# A nanobody against a DUF1579 domain-containing protein

The site on this DUF1579 domain-containing protein posed a problem of mixed chemistry. Its strands exposed aliphatic and aromatic side chains among charged ones, and its loops were rich in glutamate. A binder had to cover the nonpolar surface without leaving nearby carboxylates short of water or partners.

Target sequence: MKKEIENKDFQYEYTGAQYSERELLFKGLKPLTGKQLRKLITNKTVYGDYTMGYKFIADIHESGDTEGINHVGSRDFGKWTIDEDANTLQLVWENHWLDTVTRAYEMNGHIEFYDVDTGRWRTSFKIFENWEKE

Starting nanobody: QVQLVETGGGLVQAGGSLRLSCAASGNISNFRVMGWYRQAPGKQRELVAAIFRGGIAFYADSVQGRFTISRDNAKNAVYLQMNSLTPEDTAVYFCNAALSRRVLGGDGGEYWGQGTQVTVSS

Structure prediction before any mutation:
Amino acid sequence: MKKEIENKDFQYEYTGAQYSERELLFKGLKPLTGKQLRKLITNKTVYGDYTMGYKFIADIHESGDTEGINHVGSRDFGKWTIDEDANTLQLVWENHWLDTVTRAYEMNGHIEFYDVDTGRWRTSFKIFENWEKE
Amino acid sequence: QVQLVETGGGLVQAGGSLRLSCAASGNISNFRVMGWYRQAPGKQRELVAAIFRGGIAFYADSVQGRFTISRDNAKNAVYLQMNSLTPEDTAVYFCNAALSRRVLGGDGGEYWGQGTQVTVSS
């Protein structure tokens, strides 16, 4: 095996705007619990989409920190918090990439996040990679 | 002190290929993300490709399918294989690498190379 790490090519249709939260509920999907979500995303590097068609890669660190870069080279840093009583994920970014409180749905190997107040789609996590401890 | 050193730029005819290399000098840990930006005369600098420690990567739409980014974590090096080059790829290409903010605090450690010229003639 070569020592170089080549990327895994990442091409798929943008899916976050395809369904409303109401449509997911009509299809019989239920939100992930906070415990389920924490298990899925903690200490992952995730690749996905967020509003306005932006693509991103972000680290979701067990400390509650997150760091990311989007497809135009913008970087941001923030905090993520899961409320296990409300089953929500909160994101707060220093440069306000995507400040939101969401419910999460697992769909087709992705996690789709919907704003708890409006029900609008906010972000998708689509590819997950474990990352090495520091 | 960390310095990023780019090599592999030059002049090439349209349809040709180049491979850019960038390695960190100095005593430093693994970068969280390494990548390449480019800037053509009169244009804003743009991301070309970035690759994370484990291999997840971005590509600009304009280079998808033609360019391949890779990295060697043991050497703190990043590479860009550029195939099917067109004159629109002419630019100064800059290596970029960043440590995690969690490791360094503040805004994290972000480092830039001095750039290497790539010129694609018709």
């Amino acid at each position: 095996m070569k020592k170089e790490i080549e990327n895994k090519d990442f091409q798929y249709e943008y899916t976050g705007a395809q369904y409303s939260e109401r449509e997911l509920l009509f299809k019989g999907l239920k939100p992930l619990t906070g415990k389920q979500l924490r298990k899925l995303i903690t200490n992952k590097t995730v690749y996905g989409d967020y509003t306005m068609g932006y693509k991103f890669i972000a680290d979701i660190h067990e400390s509650g920190d997150t760091e990311g870069i989007n497809h135009v080279g913008s970087r941001d840093f923030g905090k993520w918090t899961i409320d296990e009583d409300a089953n929500t994920l909160q994101l707060v970014w220093e440069n306000h990439w995507l400040d939101t409180v969401t419910r999460a749905y697992e769909m087709n190997g992705h996690i789709e996040f919907y704003d708890v107040d409006t029900g609008r789609w906010r972000t998708s996590f689509k590819i997950f990679e474990n990352w090495e401890k520091e | 002190q960390v310095q990023l050193v780019e090599t592999g730029g030059g002049l090439v005819q349209a349809g040709g290929s180049l491979r850019l290399s960038c390695a960190a000098s100095g005593n430093i840990s693994n970068f969280r993300v390494m990548g390449w930006y480019r800037q053509a005369p009169g244009k804003q600098r743009e991301l070309v490709a970035a690759i994370f420690r484990g291999g997840i990567a971005f590509y600009a739409d304009s280079v998808q399918g033609r360019f391949t980014i890779s990295r060697d974590n043991a050497k703190n090096a990043v590479y860009l294989q550029m195939n099917s080059l067109t004159p629109e790829d002419t630019a100064v290409y800059f290596c970029n690498a960043a440590l995690s903010r969690r490791v360094l605090g503040g805004d994290g450690g972000e480092y830039w190379g001095q750039g290497t010229q790539v010129t694609v003639s018709s």

Numbering runs sequentially along each chain, without an antibody scheme. All structures and binding changes were computed, and none was confirmed by measurement. Each step mutated the incumbent, the best design up to that point.

## CDR3 and CDR2 at the acidic strands

Step 1, S100G, was predicted to be deleterious. Ser100 in CDR3 had hydrogen-bonded to target Glu67, whereas glycine made no stable contact. The hydroxyl was probably a useful partner for that carboxylate, although CDR2 contacts with target Asn7 also disappeared. The starting design remained the incumbent.

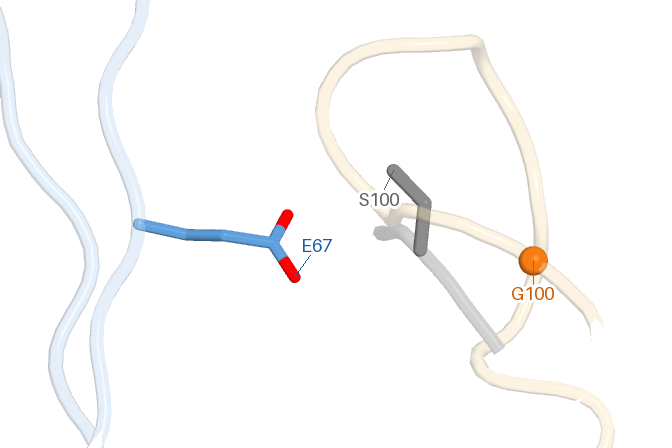
S100G beside target Glu67, with the old side chain gray, the new one orange and target residues blue. In every panel, a dashed line is a polar contact in that particular model; the discussion ignores those that don't recur across predictions.

In step 2, I56V was expected to reduce affinity sharply. Ile56 in CDR2 had lain against target Thr45, Tyr47, Ile57 and Glu129. Valine, a carbon shorter, retained only Tyr47 and Ile57, suggesting that reach across this patch mattered.

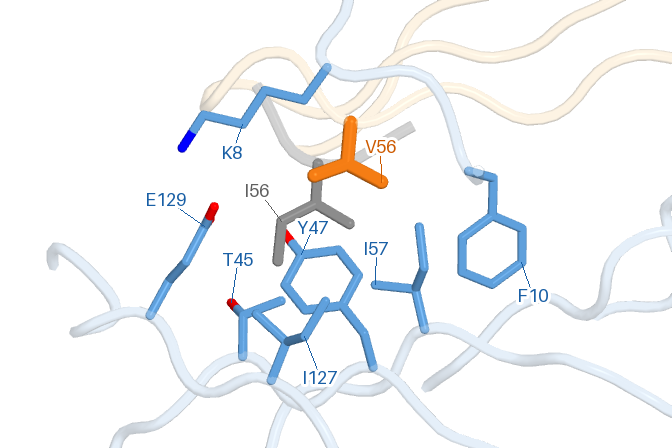
I56V among target Thr45, Tyr47, Ile57 and Glu129.

G54N, step 3, was predicted to be deleterious. Gly54 in CDR2 had only grazed target Ile5 and Glu129. Asparagine hydrogen-bonded to target Thr45 and touched Lys133, while binder Phe58 lost target Phe56. Glycine's small size or backbone freedom may have outweighed the added contacts.

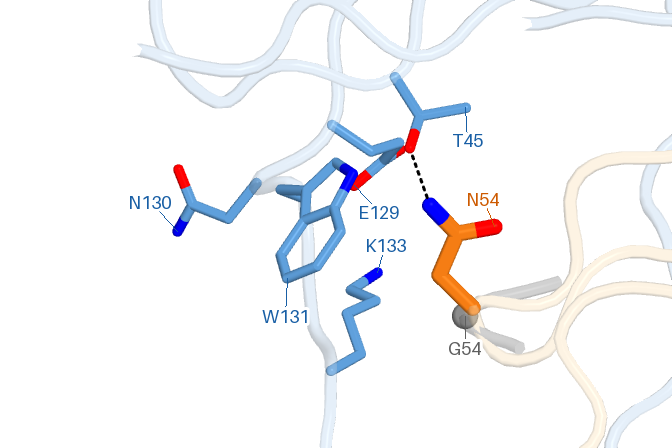
G54N near target Thr45, Glu129 and Lys133.

Step 4 combined Y59H+S100G and was expected to reduce affinity. In CDR2, histidine stayed against target Asn7 but lacked the tyrosine's hydrogen bond. In CDR3, Gly100 gave up the bond to target Glu67, and Arg102 its bond to target His61. Because S100G was already unfavorable alone, the histidine's contribution remained unclear.

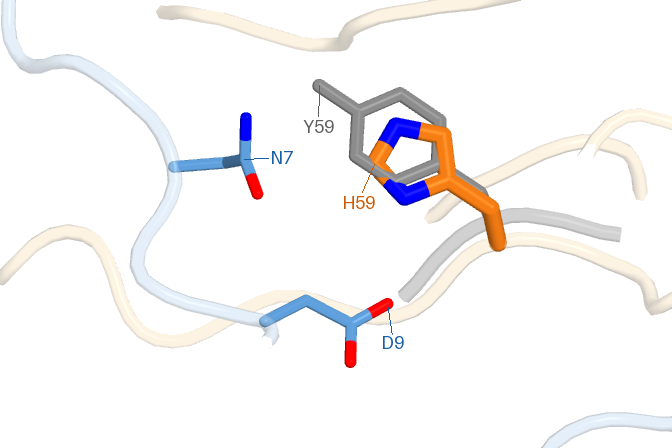
Y59H beside target Asn7 and Asp9.

The prediction for I56S, step 5, was deleterious. Serine hydrogen-bonded to target Glu129 and touched Phe128, but abandoned Thr45, Tyr47 and Ile57. Keeping a link to Glu129 could explain why it fared less badly than valine.

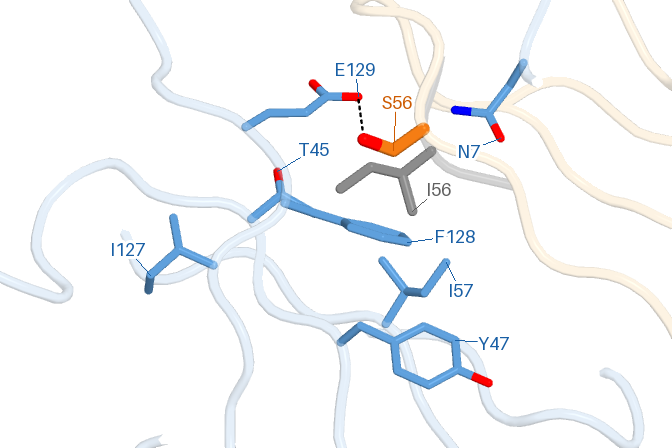
I56S with target Tyr47, Ile57, Phe128 and Glu129.

Step 6, G54Y, was expected to reduce affinity. The ring lay against target Glu129 and Trp131, where glycine had offered little, but binder Ile51 and Tyr59 lost interactions with target Asn7. Again, a side chain here seemed to disturb the seating of CDR2.

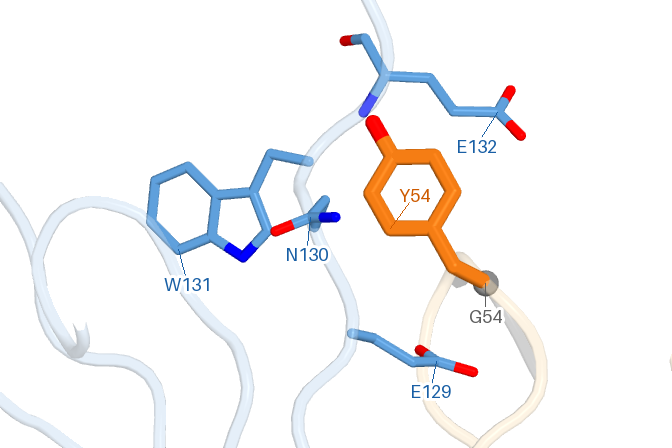
G54Y near target Glu129 and Trp131.

S100N was predicted to be deleterious in step 7. Asparagine traded the hydrogen bond to target Glu67 for contact with Trp131, and binder Arg32 lost its salt bridge to that glutamate. Polarity alone was apparently insufficient, and serine's short reach probably placed its hydroxyl well.

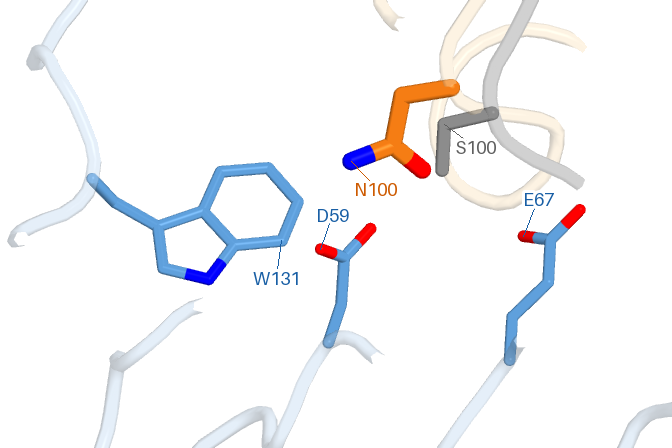
S100N with target Asp59, Glu67 and Trp131.

## CDR2 between the N-terminal loop and the strands

Step 8, A57V, was predicted to be strongly deleterious. Binder Ala57 had rested against target Asn7, but valine only brushed target Glu6 and Ile57. The nanobody shifted, losing other Asn7 contacts and the salt bridge from framework Arg19 to target Glu4. There was probably little room for a branched side chain.

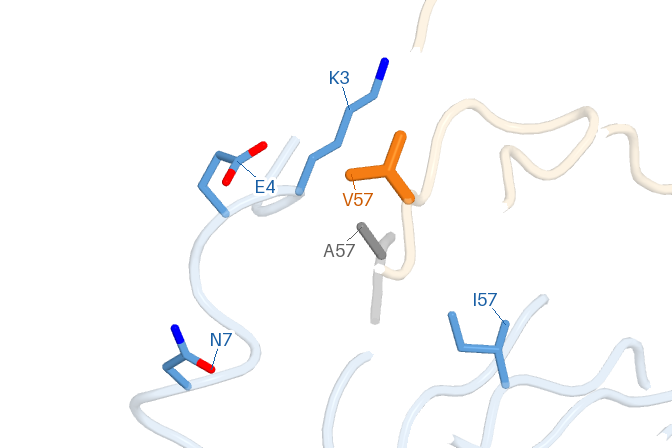
A57V with target Glu4, Asn7 and Ile57.

In step 9, I56R was predicted to be neutral. Arginine left target Thr45 and Ile57, but lay along Tyr47 and Ile127 and formed a salt bridge with Glu129. Its long aliphatic stem and charged tip plausibly repaid the loss. The starting design was still the incumbent.

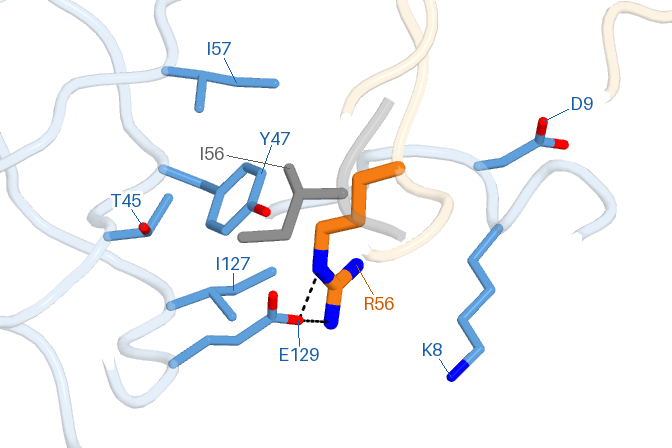
I56R among target Tyr47, Ile127 and Glu129.

F58I, step 10, was expected to enhance affinity. Isoleucine kept the phenylalanine's contacts with target Lys55, Phe56, Ile57, Asn70 and His71 while releasing Tyr47 and Ile69. In the binder framework, Asp61 gained a salt bridge to target Lys55, and Ile69 a backbone hydrogen bond to target Asn7. A smaller hydrophobe may have let the surrounding surfaces settle together. This design became the incumbent.

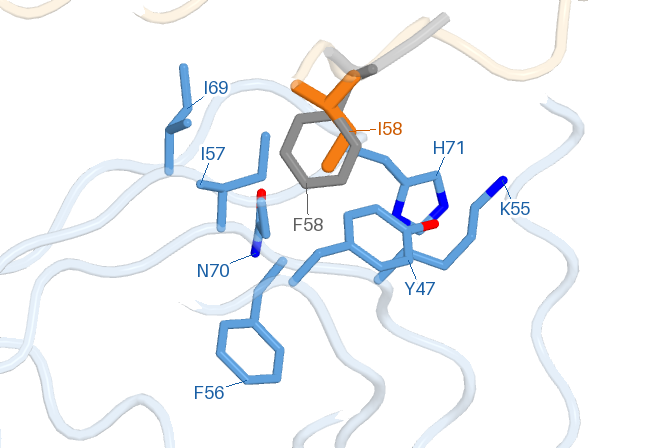
F58I against target Lys55, Phe56, Ile57, Asn70 and His71.

## The acidic patch around target Asp59 and Glu67

Step 11 added R102S and was predicted to be beneficial. Arg102 in CDR3 had hydrogen-bonded to target His61 and touched Asp65. Serine stayed against both and hydrogen-bonded to target Asp65 and Glu67, also engaging the latter through its backbone. Binder Arg32 exchanged its salt bridge with target Glu67 for a hydrogen bond to Thr45. Well-placed donors apparently served this acidic surface better than an extra positive charge. The incumbent now carried F58I+R102S.

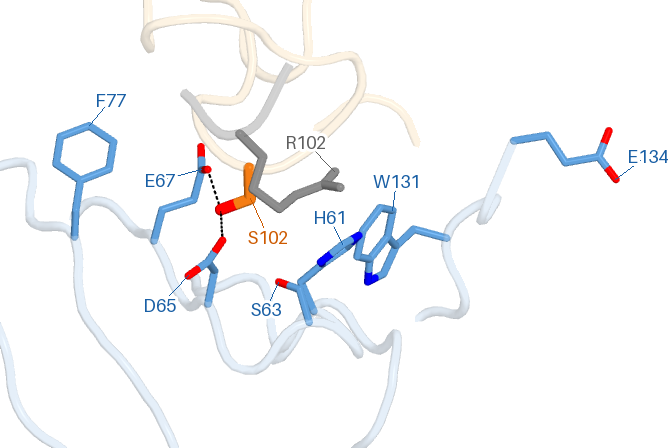
R102S beside target His61, Asp65 and Glu67.

For step 12, R32S+G54S, the expectation was reduced affinity. Arg32 in CDR1 had formed a salt bridge with target Asp59 and contacted Thr45 and Trp131; serine instead hydrogen-bonded to Asp59 and Glu67. Binder Ser54 bonded to target Thr45 and pressed against Glu129, which glycine had only skimmed. The nanobody shifted, and its Ile56 lost target Tyr47 and Ile57. Either mutation could have been responsible.

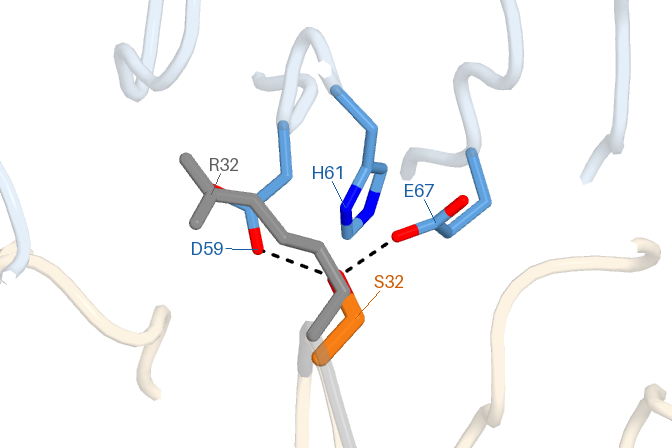
R32S near target Asp59, His61 and Glu67, with the old binder laid onto the new pose.

Step 13, F52R, was predicted to be deleterious. Phe52 in CDR2 had covered target Thr45, Ile57, Asp59 and Ile69. Arginine paired with Asp59, touched Trp131 and hydrogen-bonded to Thr45, which lost its bond to binder Arg32. Leaving both target isoleucines may have cost more than the salt bridge returned.

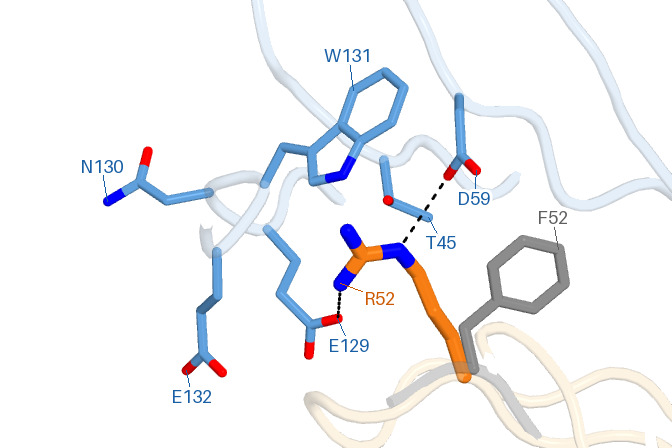
F52R near target Thr45, Asp59 and Trp131, with the old binder superposed on the new pose.

F52K+Y59F, step 14, was expected to enhance affinity. Binder Lys52 formed a salt bridge with target Asp59 and retained Thr45 and, unlike arginine, Ile57. Binder Ala50 picked up target Ile69. Binder Tyr59 had by now only grazed target His71, whereas Phe59 lay against target Asn7 and Tyr12. Both changes looked chemically reasonable, but neither was tested alone, so the gain could not be apportioned. Both joined the incumbent.

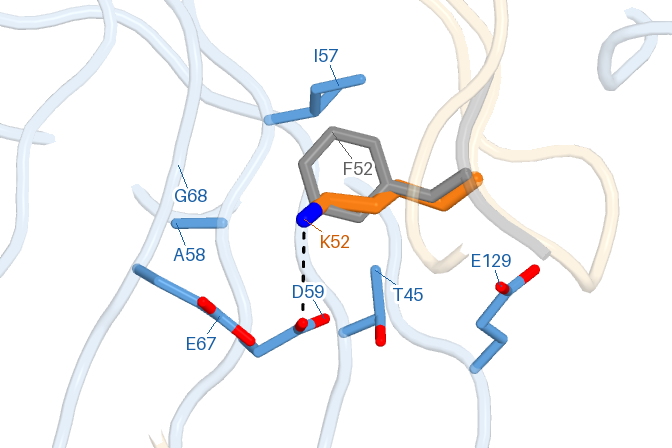
F52K near target Thr45, Ile57 and Asp59, with the old binder overlaid on the new pose.

## CDR2 around target Asn7 and Ile57

Step 15 tried A57V on this incumbent and was predicted to be deleterious. Valine kept the alanine's contact with target Asn7 and added Phe10, but neighboring binder Ile56 lost target Tyr47 and Phe128. In both backgrounds, the extra bulk seemed to be paid for elsewhere, and alanine stayed.

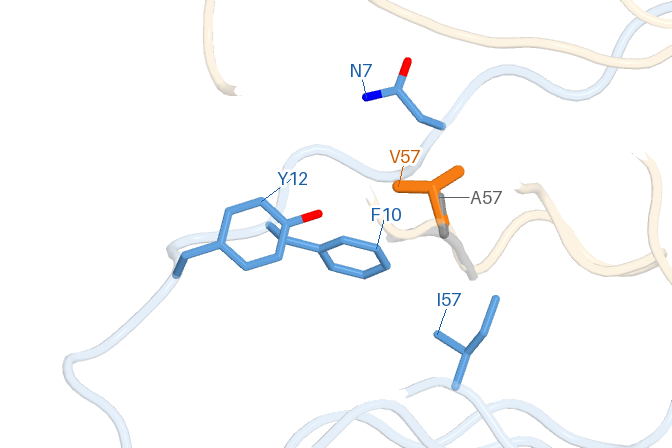
A57V beside target Asn7 and Phe10.

In step 16, I58W was expected to reduce affinity greatly. Despite its size, tryptophan retained only target Ile57 and Asn70, losing Tyr47, Phe56 and His71. The indole was probably too large to seat here, consistent with the preference for isoleucine over phenylalanine.

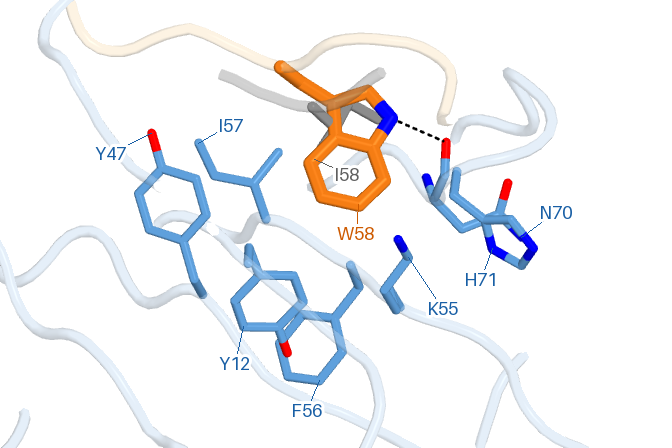
I58W among target Tyr47, Phe56, Ile57, Asn70 and His71.

## The whole interface

The best design carried F52K+F58I+Y59F+R102S. Together these mutations were predicted to be strongly beneficial relative to the start, and the interface was modelled with confidence.

Final nanobody: QVQLVETGGGLVQAGGSLRLSCAASGNISNFRVMGWYRQAPGKQRELVAAIKRGGIAIFADSVQGRFTISRDNAKNAVYLQMNSLTPEDTAVYFCNAALSRSVLGGDGGEYWGQGTQVTVSS

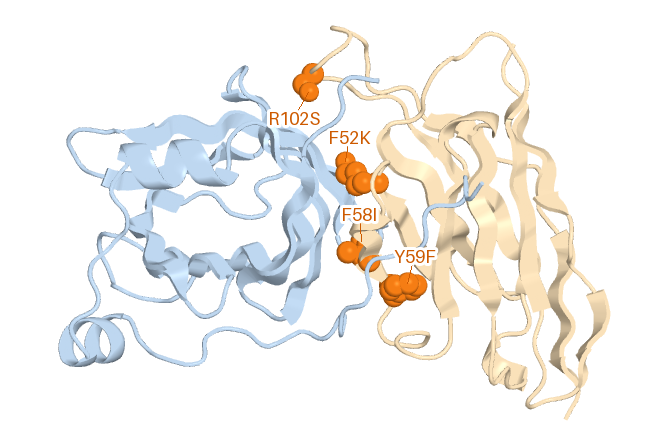
The final complex, with the target pale blue, the binder pale orange and side chains that differ from the start as orange spheres.

The predictions favored an interface centered on CDR2. Binder position 56 needed enough reach to span target Tyr47 and Glu129, as isoleucine and arginine did, while position 58 preferred a compact hydrophobe. Lys52, facing target Asp59, and Phe59, facing the target's N-terminal loop, were favored as a pair. In CDR3, serines at 100 and 102 suited the carboxylates of target Glu67 and Asp65. Binder Arg32 and Arg101 supplied salt bridges, and the framework held the N-terminal loop, although those contributions were not tested in isolation.

The predictions argued against adding a side chain at binder Gly54, branching at Ala57, shortening Ile56, placing a large aromatic at 58 or replacing Ser100. Even on this acidic target, they did not favor positive charge for its own sake: a new salt bridge accompanied a gain only where the neighboring nonpolar surface stayed covered.